The target is a DUF5376 family protein from Eikenella, and the sequence shown may be only one of its domains.

Target: MKLIYAYWFNPGYNQHEPICLSYEANERNLPSEPDHTTDFEEERILAALLGNSDSLYSAPFAKDKLNNPSVKRQLISTEGWDAEIVGDEVQMRFAFASEDPEDEDYQPILFLPRKEVAYAMEKWLAFLQRDIDPNYSEIIDTKEAYR

Starting binder, a small two-helix protein: NEARRYIRFLKIVLRRADRIDEDEFPFFKFRARRFVDYLRRYIKKYGGNSDDDDYEEVRRLLDEVEDVLEKLE

Folding the sequences together gives this model.
């Protein structure tokens, strides 16, 4: 998965603040192997989880739990997104989606690799702790978690 | 298109609001309010002065959800 961490000007507060965005598909090369499903939905839901995470409570909490190998099951949900650590995965869904497959509002659970979520969250918390710089951005490739 | 995804999500919230029991109102209002607050910050990132019809629909739906939430007791 690829993400962009940057700053944007919030006119409501008259200042720049951090943002997390999913990376656009035109920057993604064709996969070298067909076993990777980098779904735009997975990138978008991860960006939403990070964007709902703050530097005081939710990002530090999630980072600590994701990086603790003794933690096998832990809720790390945000307001709009149900998220749970389950073994080597983070299981995510829109909080208001239906669990009934026959409902028009049904959304399946998305399964994200825990190591990739942990890498992205660690980098996000570090980004939130920087001094604001409107000219600075980072491209985060979560595949770096396996190096 | 991110705006169309949020249009779909907001319509899901509105359909849920029509179907929930009074016992669920406090929890539903809490989560829905926080989701609305998140989306208002998000759409500011993409279009303070955007002419995009999809982002105008997101703004309209956000207002509608807030109105519905105020009517839940």
């Amino acid at each position: 998965m690829k993400l962009i961490y940057a700053y944007w000007f919030n006119p409501g507060y008259n200042q720049h603040e951090p943002i997390c965005l999913s990376y656009e598909a035109n920057e993604r090369n064709l996969p070298s192997e067909p076993d990777h499903t980098t779904d735009f939905e997975e990138e978008r839901i991860l960006a939403a989880l990070l964007g709902n995470s703050d530097s005081l409570y939710s990002a530090p909490f999630a980072k600590d739990k994701l990086n603790n190998p003794s933690v096998k099951r832990q809720l790390i949900s945000t307001e709009g997104w149900d998220a749970e650590i389950v073994g080597d995965e983070v299981q995510m869904r829109f909080a208001f989606a239906s669990e009934d497959p026959e409902d028009e509002d049904y959304q399946p659970i998305l399964f994200l690799p825990r190591k990739e979520v942990a890498y992205a969250m660690e980098k996000w918390l570090a980004f939130l702790q920087r001094d604001i710089d409107p000219n600075y951005s980072e491209i985060i490739d979560t595949k770096e978690a396996y190096r | 298109n991110e705006a169309r995804r949020y249009i779909r999500f907001l319509k899901i919230v509105l359909r849920r609001a029509d179907r929930i029991d009074e016992d669920e109102f406090p929890f539903f209002k809490f989560r829905a309010r926080r989701f609305v607050d998140y989306l208002r910050r998000y759409i500011k990132k993409y279009g303070g002065n955007s002419d995009d019809d999809d982002y105008e629909e997101v703004r309209r739906l956000l207002d509608e959800v807030e109105d519905v939430l105020e009517k839940l007791e």

The binding verdicts here come from how interfaces score in predicted structures, so poses and outcomes alike are computed, not measured.

The first round makes two substitutions in helix 1 of the binder, I12E and R19H. In the starting design, which serves as the template, I12 lies against the target's F94, F96 and D105, while R19 forms salt bridges with D103 and D105. Against the template, I12E with R19H is predicted to leave a much poorer binder, and the template stands. The model finds no placement it can trust, so new contacts cannot be read. A likely reason is charge: E12 would bring a negative group to two phenylalanines and an aspartate.

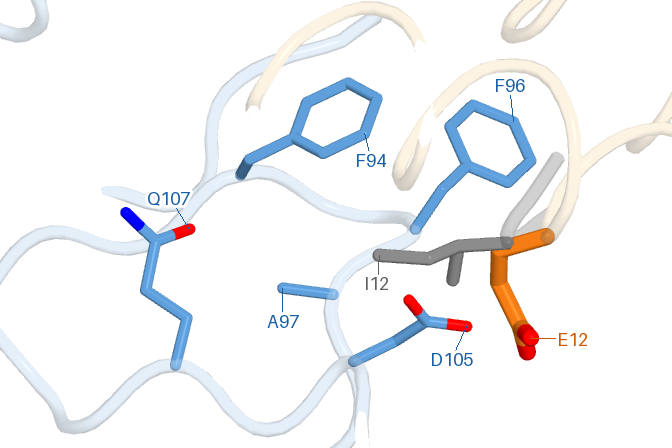
I12E, with the old side chain in gray, the new one in orange and the target's F94, F96, A97, D105 and Q107 in blue. Each close-up shows one of several predicted models, with close polar atoms joined by dashes; the discussion ignores those that don't recur across predictions.

The next round returns to helix 1 with I12L and R15Y. I12 has the contacts just described, and R15 packs along the target's E104 and D105 and forms salt bridges with both. After I12L and R15Y, the binder is predicted to hold the target far more loosely than the template does, and neither substitution is kept. Again the pose is too uncertain to interpret. Leucine is about as greasy as isoleucine, so the lost positive charge at position 15 is the more obvious suspect, but the pair was not separated.

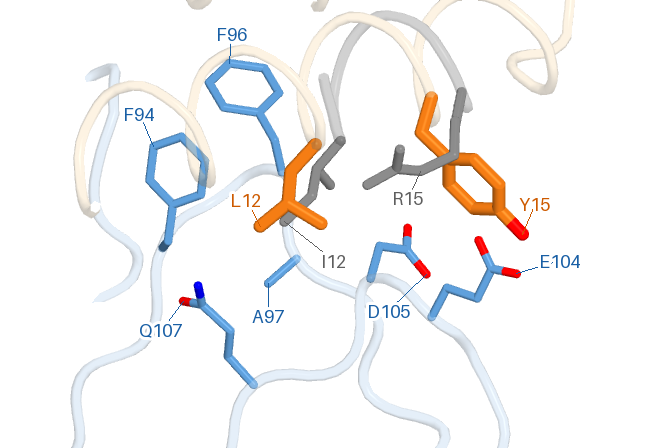
I12L and R15Y beside the target's F94, F96, A97, E104, D105 and Q107.

R16L in helix 1 is now paired with R34N in helix 2. R16 only grazes the target's F96 and A97; R34 packs on E79 and forms a salt bridge with it. Relative to the template, predicted binding stays about the same, and the template is retained. L16 now packs on F96, while N34 still touches E79 but without the charge pair. Nearby, the binder's F35 and Y38 gain contact with the target's W81 as the binder's F9 loses it. The added greasy contact may offset the lost salt bridge.

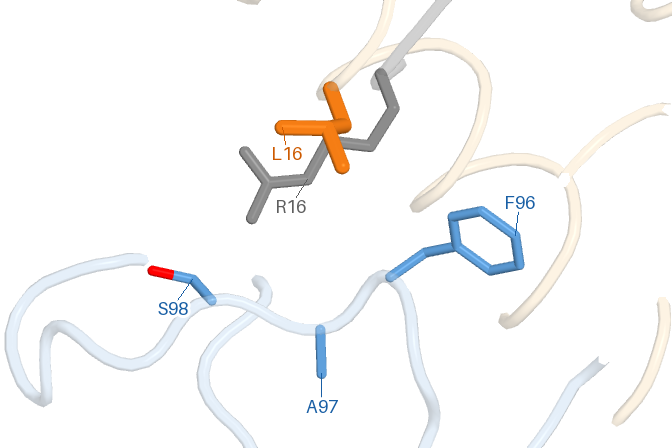
R16L beside the target's F96, A97 and S98.

E2Y and R5F both fall near the start of helix 1. E2 packs on the target's R44 and forms a salt bridge with it. R5 pairs with E41 but also sits against R44, a like charge. The E2Y, R5F variant is predicted to bind more strongly, and it becomes the new template. Y2 packs on S22, A25 and R44; F5 reaches E41, R44, I45 and W81; and the binder's F35 also gains W81. The aromatic rings probably add packing surface, and F5 removes the repulsion between two arginines.

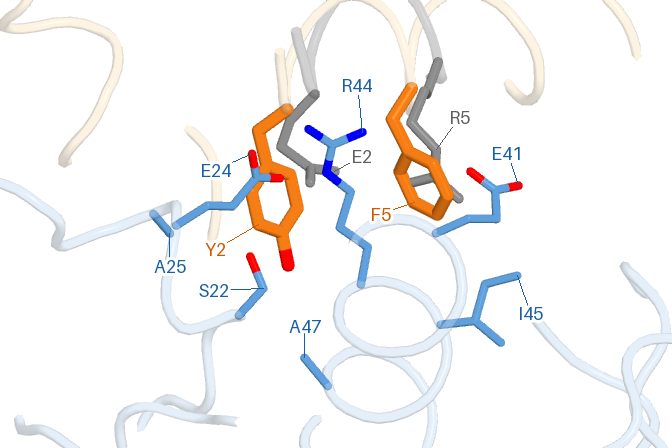
E2Y and R5F beside the target's S22, E24, A25, E41, R44, I45 and A47.

G47I and N49K change the loop after helix 2, where neither G47 nor N49 has a steady contact with the target. Against the template, G47I with N49K is predicted to leave a better binder, and both are carried forward. K49 now packs on the target's W8, and the binder's R41 gains contact with Y13. I47 still touches nothing steadily, so its share is unclear. Lysine's long chain probably lets position 49 reach the tryptophan.

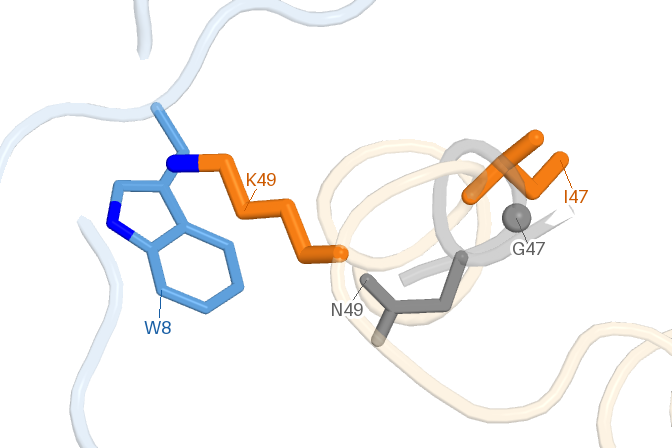
N49K and G47I, with the old binder laid onto the new pose, beside the target's W8.

R41H is tested alone in helix 2. R41 packs on the target's Y13 and forms a salt bridge with E17. After R41H, the binder is expected to hold the target about as tightly as the template does, which remains in place. H41 keeps the contact with Y13 but not the salt bridge. Histidine's flat ring probably preserves enough packing to make up for the weaker charge.

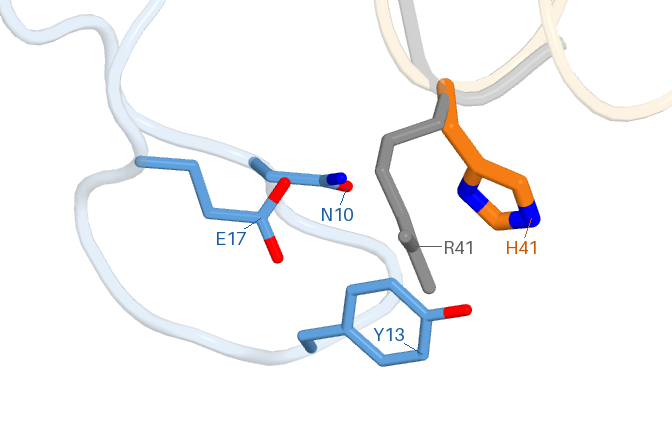
R41H beside the target's N10, Y13 and E17.

This round combines R31I and Y46V, both in helix 2. R31 is busy: its side chain hydrogen-bonds to the backbone of the target's T78 and E79, forms a salt bridge with D82, and packs on E79, A95 and F96. Y46 packs on W8 and L21. Relative to the template, predicted binding deteriorates, and both substitutions are dropped. I31 keeps only F96, whereas V46 still touches W8 and L21. The binder's I12 loses Q107, and its F35 loses G80 and F96. Isoleucine can neither pair with D82 nor replace the hydrogen bonds, which probably accounts for much of the loss.

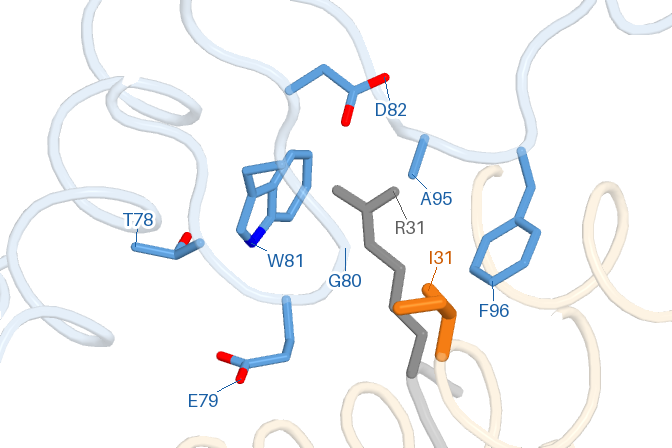
R31I beside the target's T78, E79, G80, W81, D82, A95 and F96.

N1L and K49V alter the two ends of the binder's helical pair. N1 only brushes the target's R44, and K49 packs on W8. The N1L, K49V variant is predicted to bind less strongly, so the template stays. L1 does find W8 and L21, V49 keeps W8, and Y2 gains a hydrogen bond to S22. But Y42 loses its side-chain hydrogen bond to the backbone of C20, K45 loses W8, and Y46 loses L21. The new greasy contacts seem to come at the neighbors' expense.

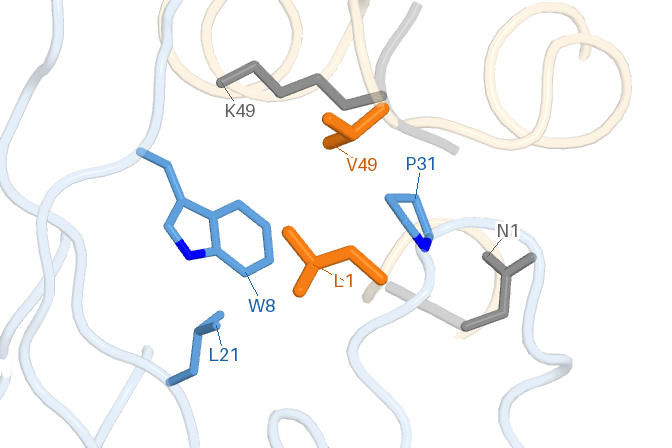
N1L and K49V, with the old binder laid onto the new pose, beside the target's W8, L21 and P31.

K44G is a single substitution in helix 2. K44 makes only marginal contact with the target's N10, P11 and G12. Against the template, K44G is predicted to leave a better binder, and G44 is carried forward. G44 itself only skims the target's F9, N10 and P11. Elsewhere, R34 gains a salt bridge with D54 while Y38 loses G51. That salt bridge may help, but the contacts don't fully explain the gain.

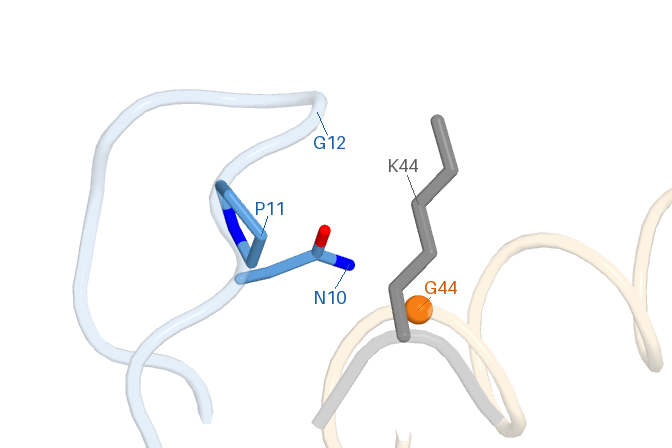
K44G beside the target's N10, P11 and G12.

N1W and G44F each introduce a large aromatic side chain, one at the start of the binder and one in helix 2. N1 has slight contact with the target's E24 and R44, and G44 has the glancing contacts just described. After N1W and G44F, the binder is predicted to hold the target far more loosely than the template does, and both are discarded. W1 finds no steady partner, and F44 only grazes P11. Y38 regains G51, but Y2 loses its hydrogen bond to the backbone of S22, R41 loses one from its own backbone to N10, and K45 loses I19. Bulky rings without a surface to pack on probably disturb their neighbors.

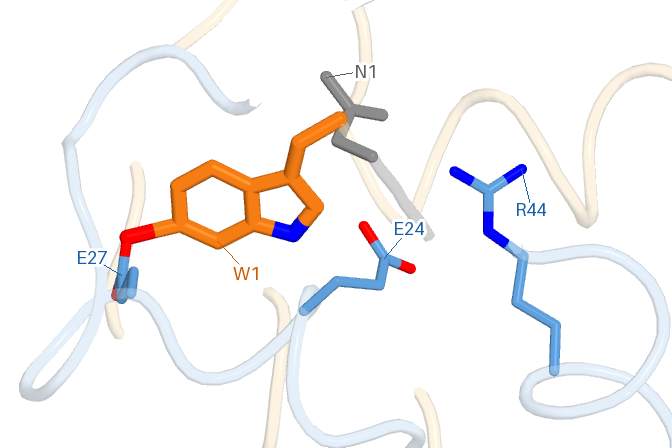
N1W beside the target's E24, E27 and R44.

V13Y in helix 1 comes with G48L in the loop. V13 packs on the target's F94 and F96; G48 touches nothing steadily. Relative to the template, predicted binding deteriorates sharply, and the template is unchanged. The binder's Y13 keeps F96 but loses F94, and L48 finds no contact. Y38 gains G51 but loses E79, R34 loses its salt bridge with D54, and R41 loses its backbone hydrogen bond to N10. Tyrosine is probably too large for the space valine fills.

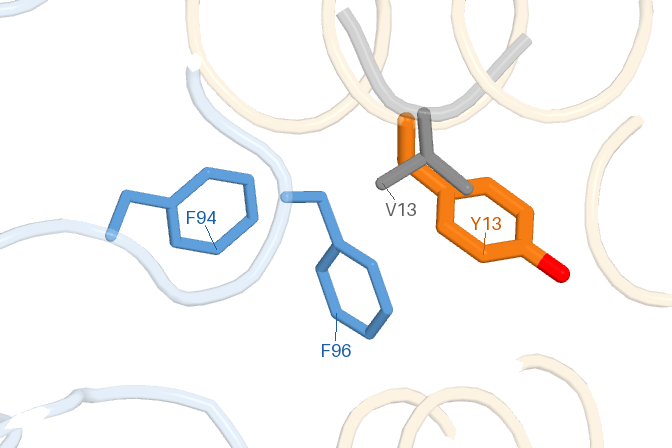
V13Y beside the target's F94 and F96.

V13M and F35M put methionine on both helices. V13 packs on F94 and F96, and F35 on E79, G80, F94 and F96 of the target. The V13M, F35M variant is predicted to bind much less strongly, and neither change is kept. M13 retains both phenylalanines, but M35 keeps only G80 and F96. The binder's I12 loses F96, R34 loses D54, and Y38 trades E79 for G51. The lost aromatic ring at position 35 is a plausible cause, though the pair leaves this unproven.

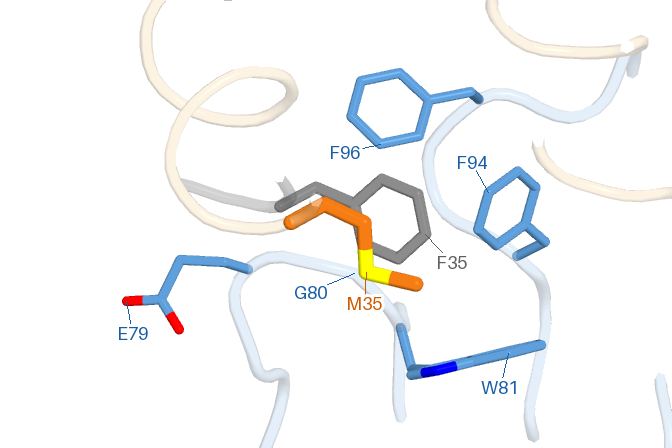
F35M beside the target's E79, G80, W81, F94 and F96.

N1S and K49Y revisit positions 1 and 49. N1 barely meets the target's E24 and R44, and K49 now only brushes W8. Against the template, N1S with K49Y is predicted to leave a poorer binder, so the template is kept. S1 has only slight contact with R44, while Y49 leaves W8 and packs on E27. Y38 again trades E79 for G51, K45 loses N10, and R34 loses its salt bridge with D54. That lost charge pair may matter more than the new contact at E27.

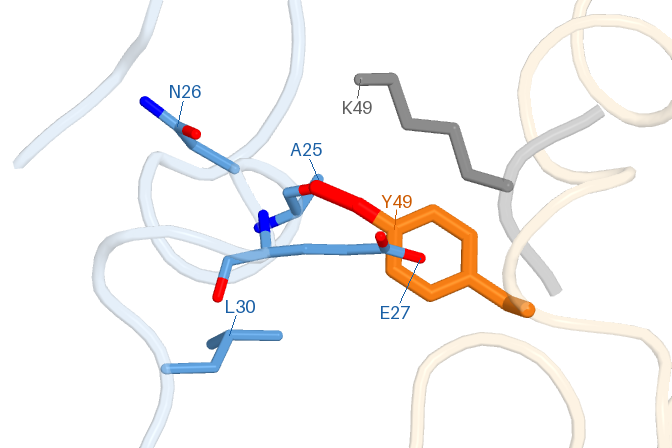
K49Y, with the old binder laid onto the new pose, beside the target's A25, N26, E27 and L30.

F28Y in helix 2 is joined by K49M in the loop. F28 packs on the target's F96, and K49 brushes W8. After F28Y and K49M, the binder is expected to hold the target about as tightly as the template does, and the template stays. Y28 still packs on F96, M49 has no steady contact, and the binder's F35 loses F96. Tyrosine keeps the aromatic ring, which probably explains why position 28 tolerates it.

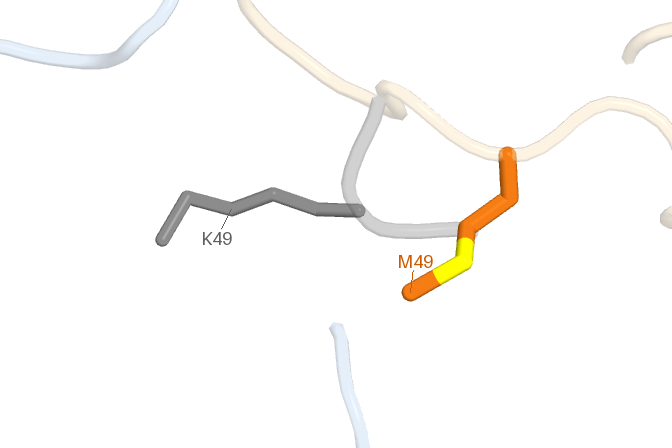
K49M, with the old binder laid onto the new pose and no target residue close enough to be drawn.

R19D in helix 1 is paired with F35L in helix 2. R19 forms salt bridges with the target's D103 and D105, and F35 packs on E79, G80, F94 and F96. Relative to the template, predicted binding deteriorates badly, and both substitutions are rejected. D19 has no steady contact, and L35 keeps only F94. R34 loses D54, and Y38 swaps E79 for G51. An aspartate facing two aspartates should repel them, and the smaller side chain at position 35 may add to the damage.

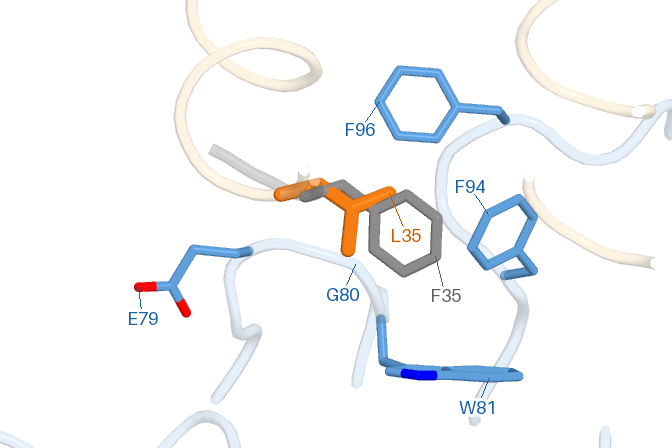
F35L beside the target's E79, G80, W81, F94 and F96.

F9P in helix 1 is combined with a second use of R41H in helix 2. The binder's F9 packs on the target's W81, F94 and Q107. R41 packs on Y13, forms a salt bridge with E17, and hydrogen-bonds to N10 through its backbone. The F9P, R41H variant is predicted to bind more strongly, and it becomes the template. P9 packs on F40 and F94. H41 keeps the backbone bond and Y13, and both packs on and hydrogen-bonds to E17. Y2 shifts from R44 and the S22 backbone to W8 and N26, while F5 loses I45. R41H alone was neutral on an earlier template, so F9P, or the pairing, is the likelier source of the gain; the contacts don't settle which.

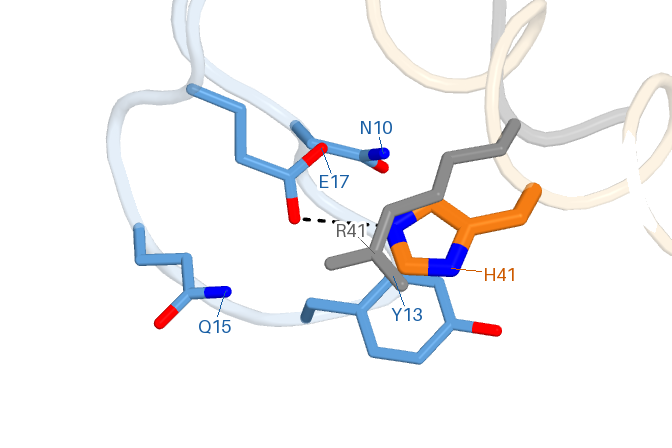
R41H beside the target's N10, Y13, Q15 and E17.

The best design therefore carries E2Y, R5F, F9P, R41H, K44G, G47I and N49K, and is predicted to be a far better binder than the start.

Best design: NYARFYIRPLKIVLRRADRIDEDEFPFFKFRARRFVDYLRHYIGKYIGKSDDDDYEEVRRLLDEVEDVLEKLE

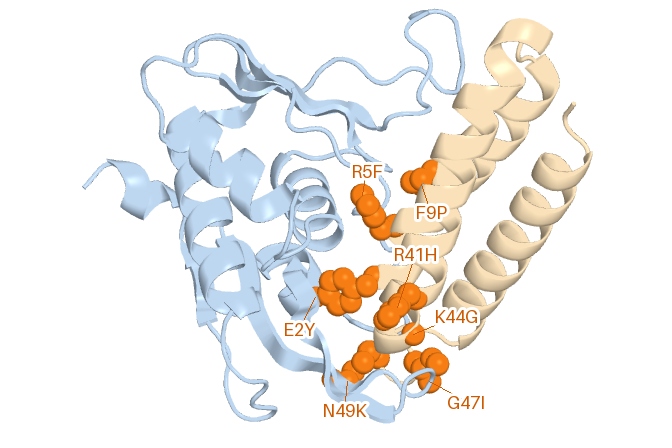
The whole complex, with the target in pale blue, the binder in pale orange and the side chains that differ from the start as orange spheres.

The predictions favor a binder that meets three kinds of surface on this target. The first is greasy: F94 and F96 want compact, nonpolar side chains at binder positions 12 and 13, and an aromatic ring at 28 and 35. Every change tried at 12, 13 or 35 came in a pair that was predicted to be far worse, while tyrosine at 28 was tolerated.

The second is acidic. D103, E104 and D105 call for arginine at 15 and 19, and D82 for arginine at 31, whose side chain also bonds to the backbone of T78 and E79. Acids facing this patch are best avoided. Arginine at 34 looks less critical, since asparagine was tolerated alongside R16L.

The third runs from R44 to W8 and E17. Here aromatic side chains at 2 and 5 are favored, and either arginine or histidine serves at 41 beside Y13 and E17. Position 44 prefers glycine to lysine, the clearest single result, and bulk there looks risky. Proline at 9 is promising but not isolated. Lysine at 49 is a reasonable choice, though its contact with W8 is slight, and N1 is best left alone, since every pair that changed it was predicted to fare worse.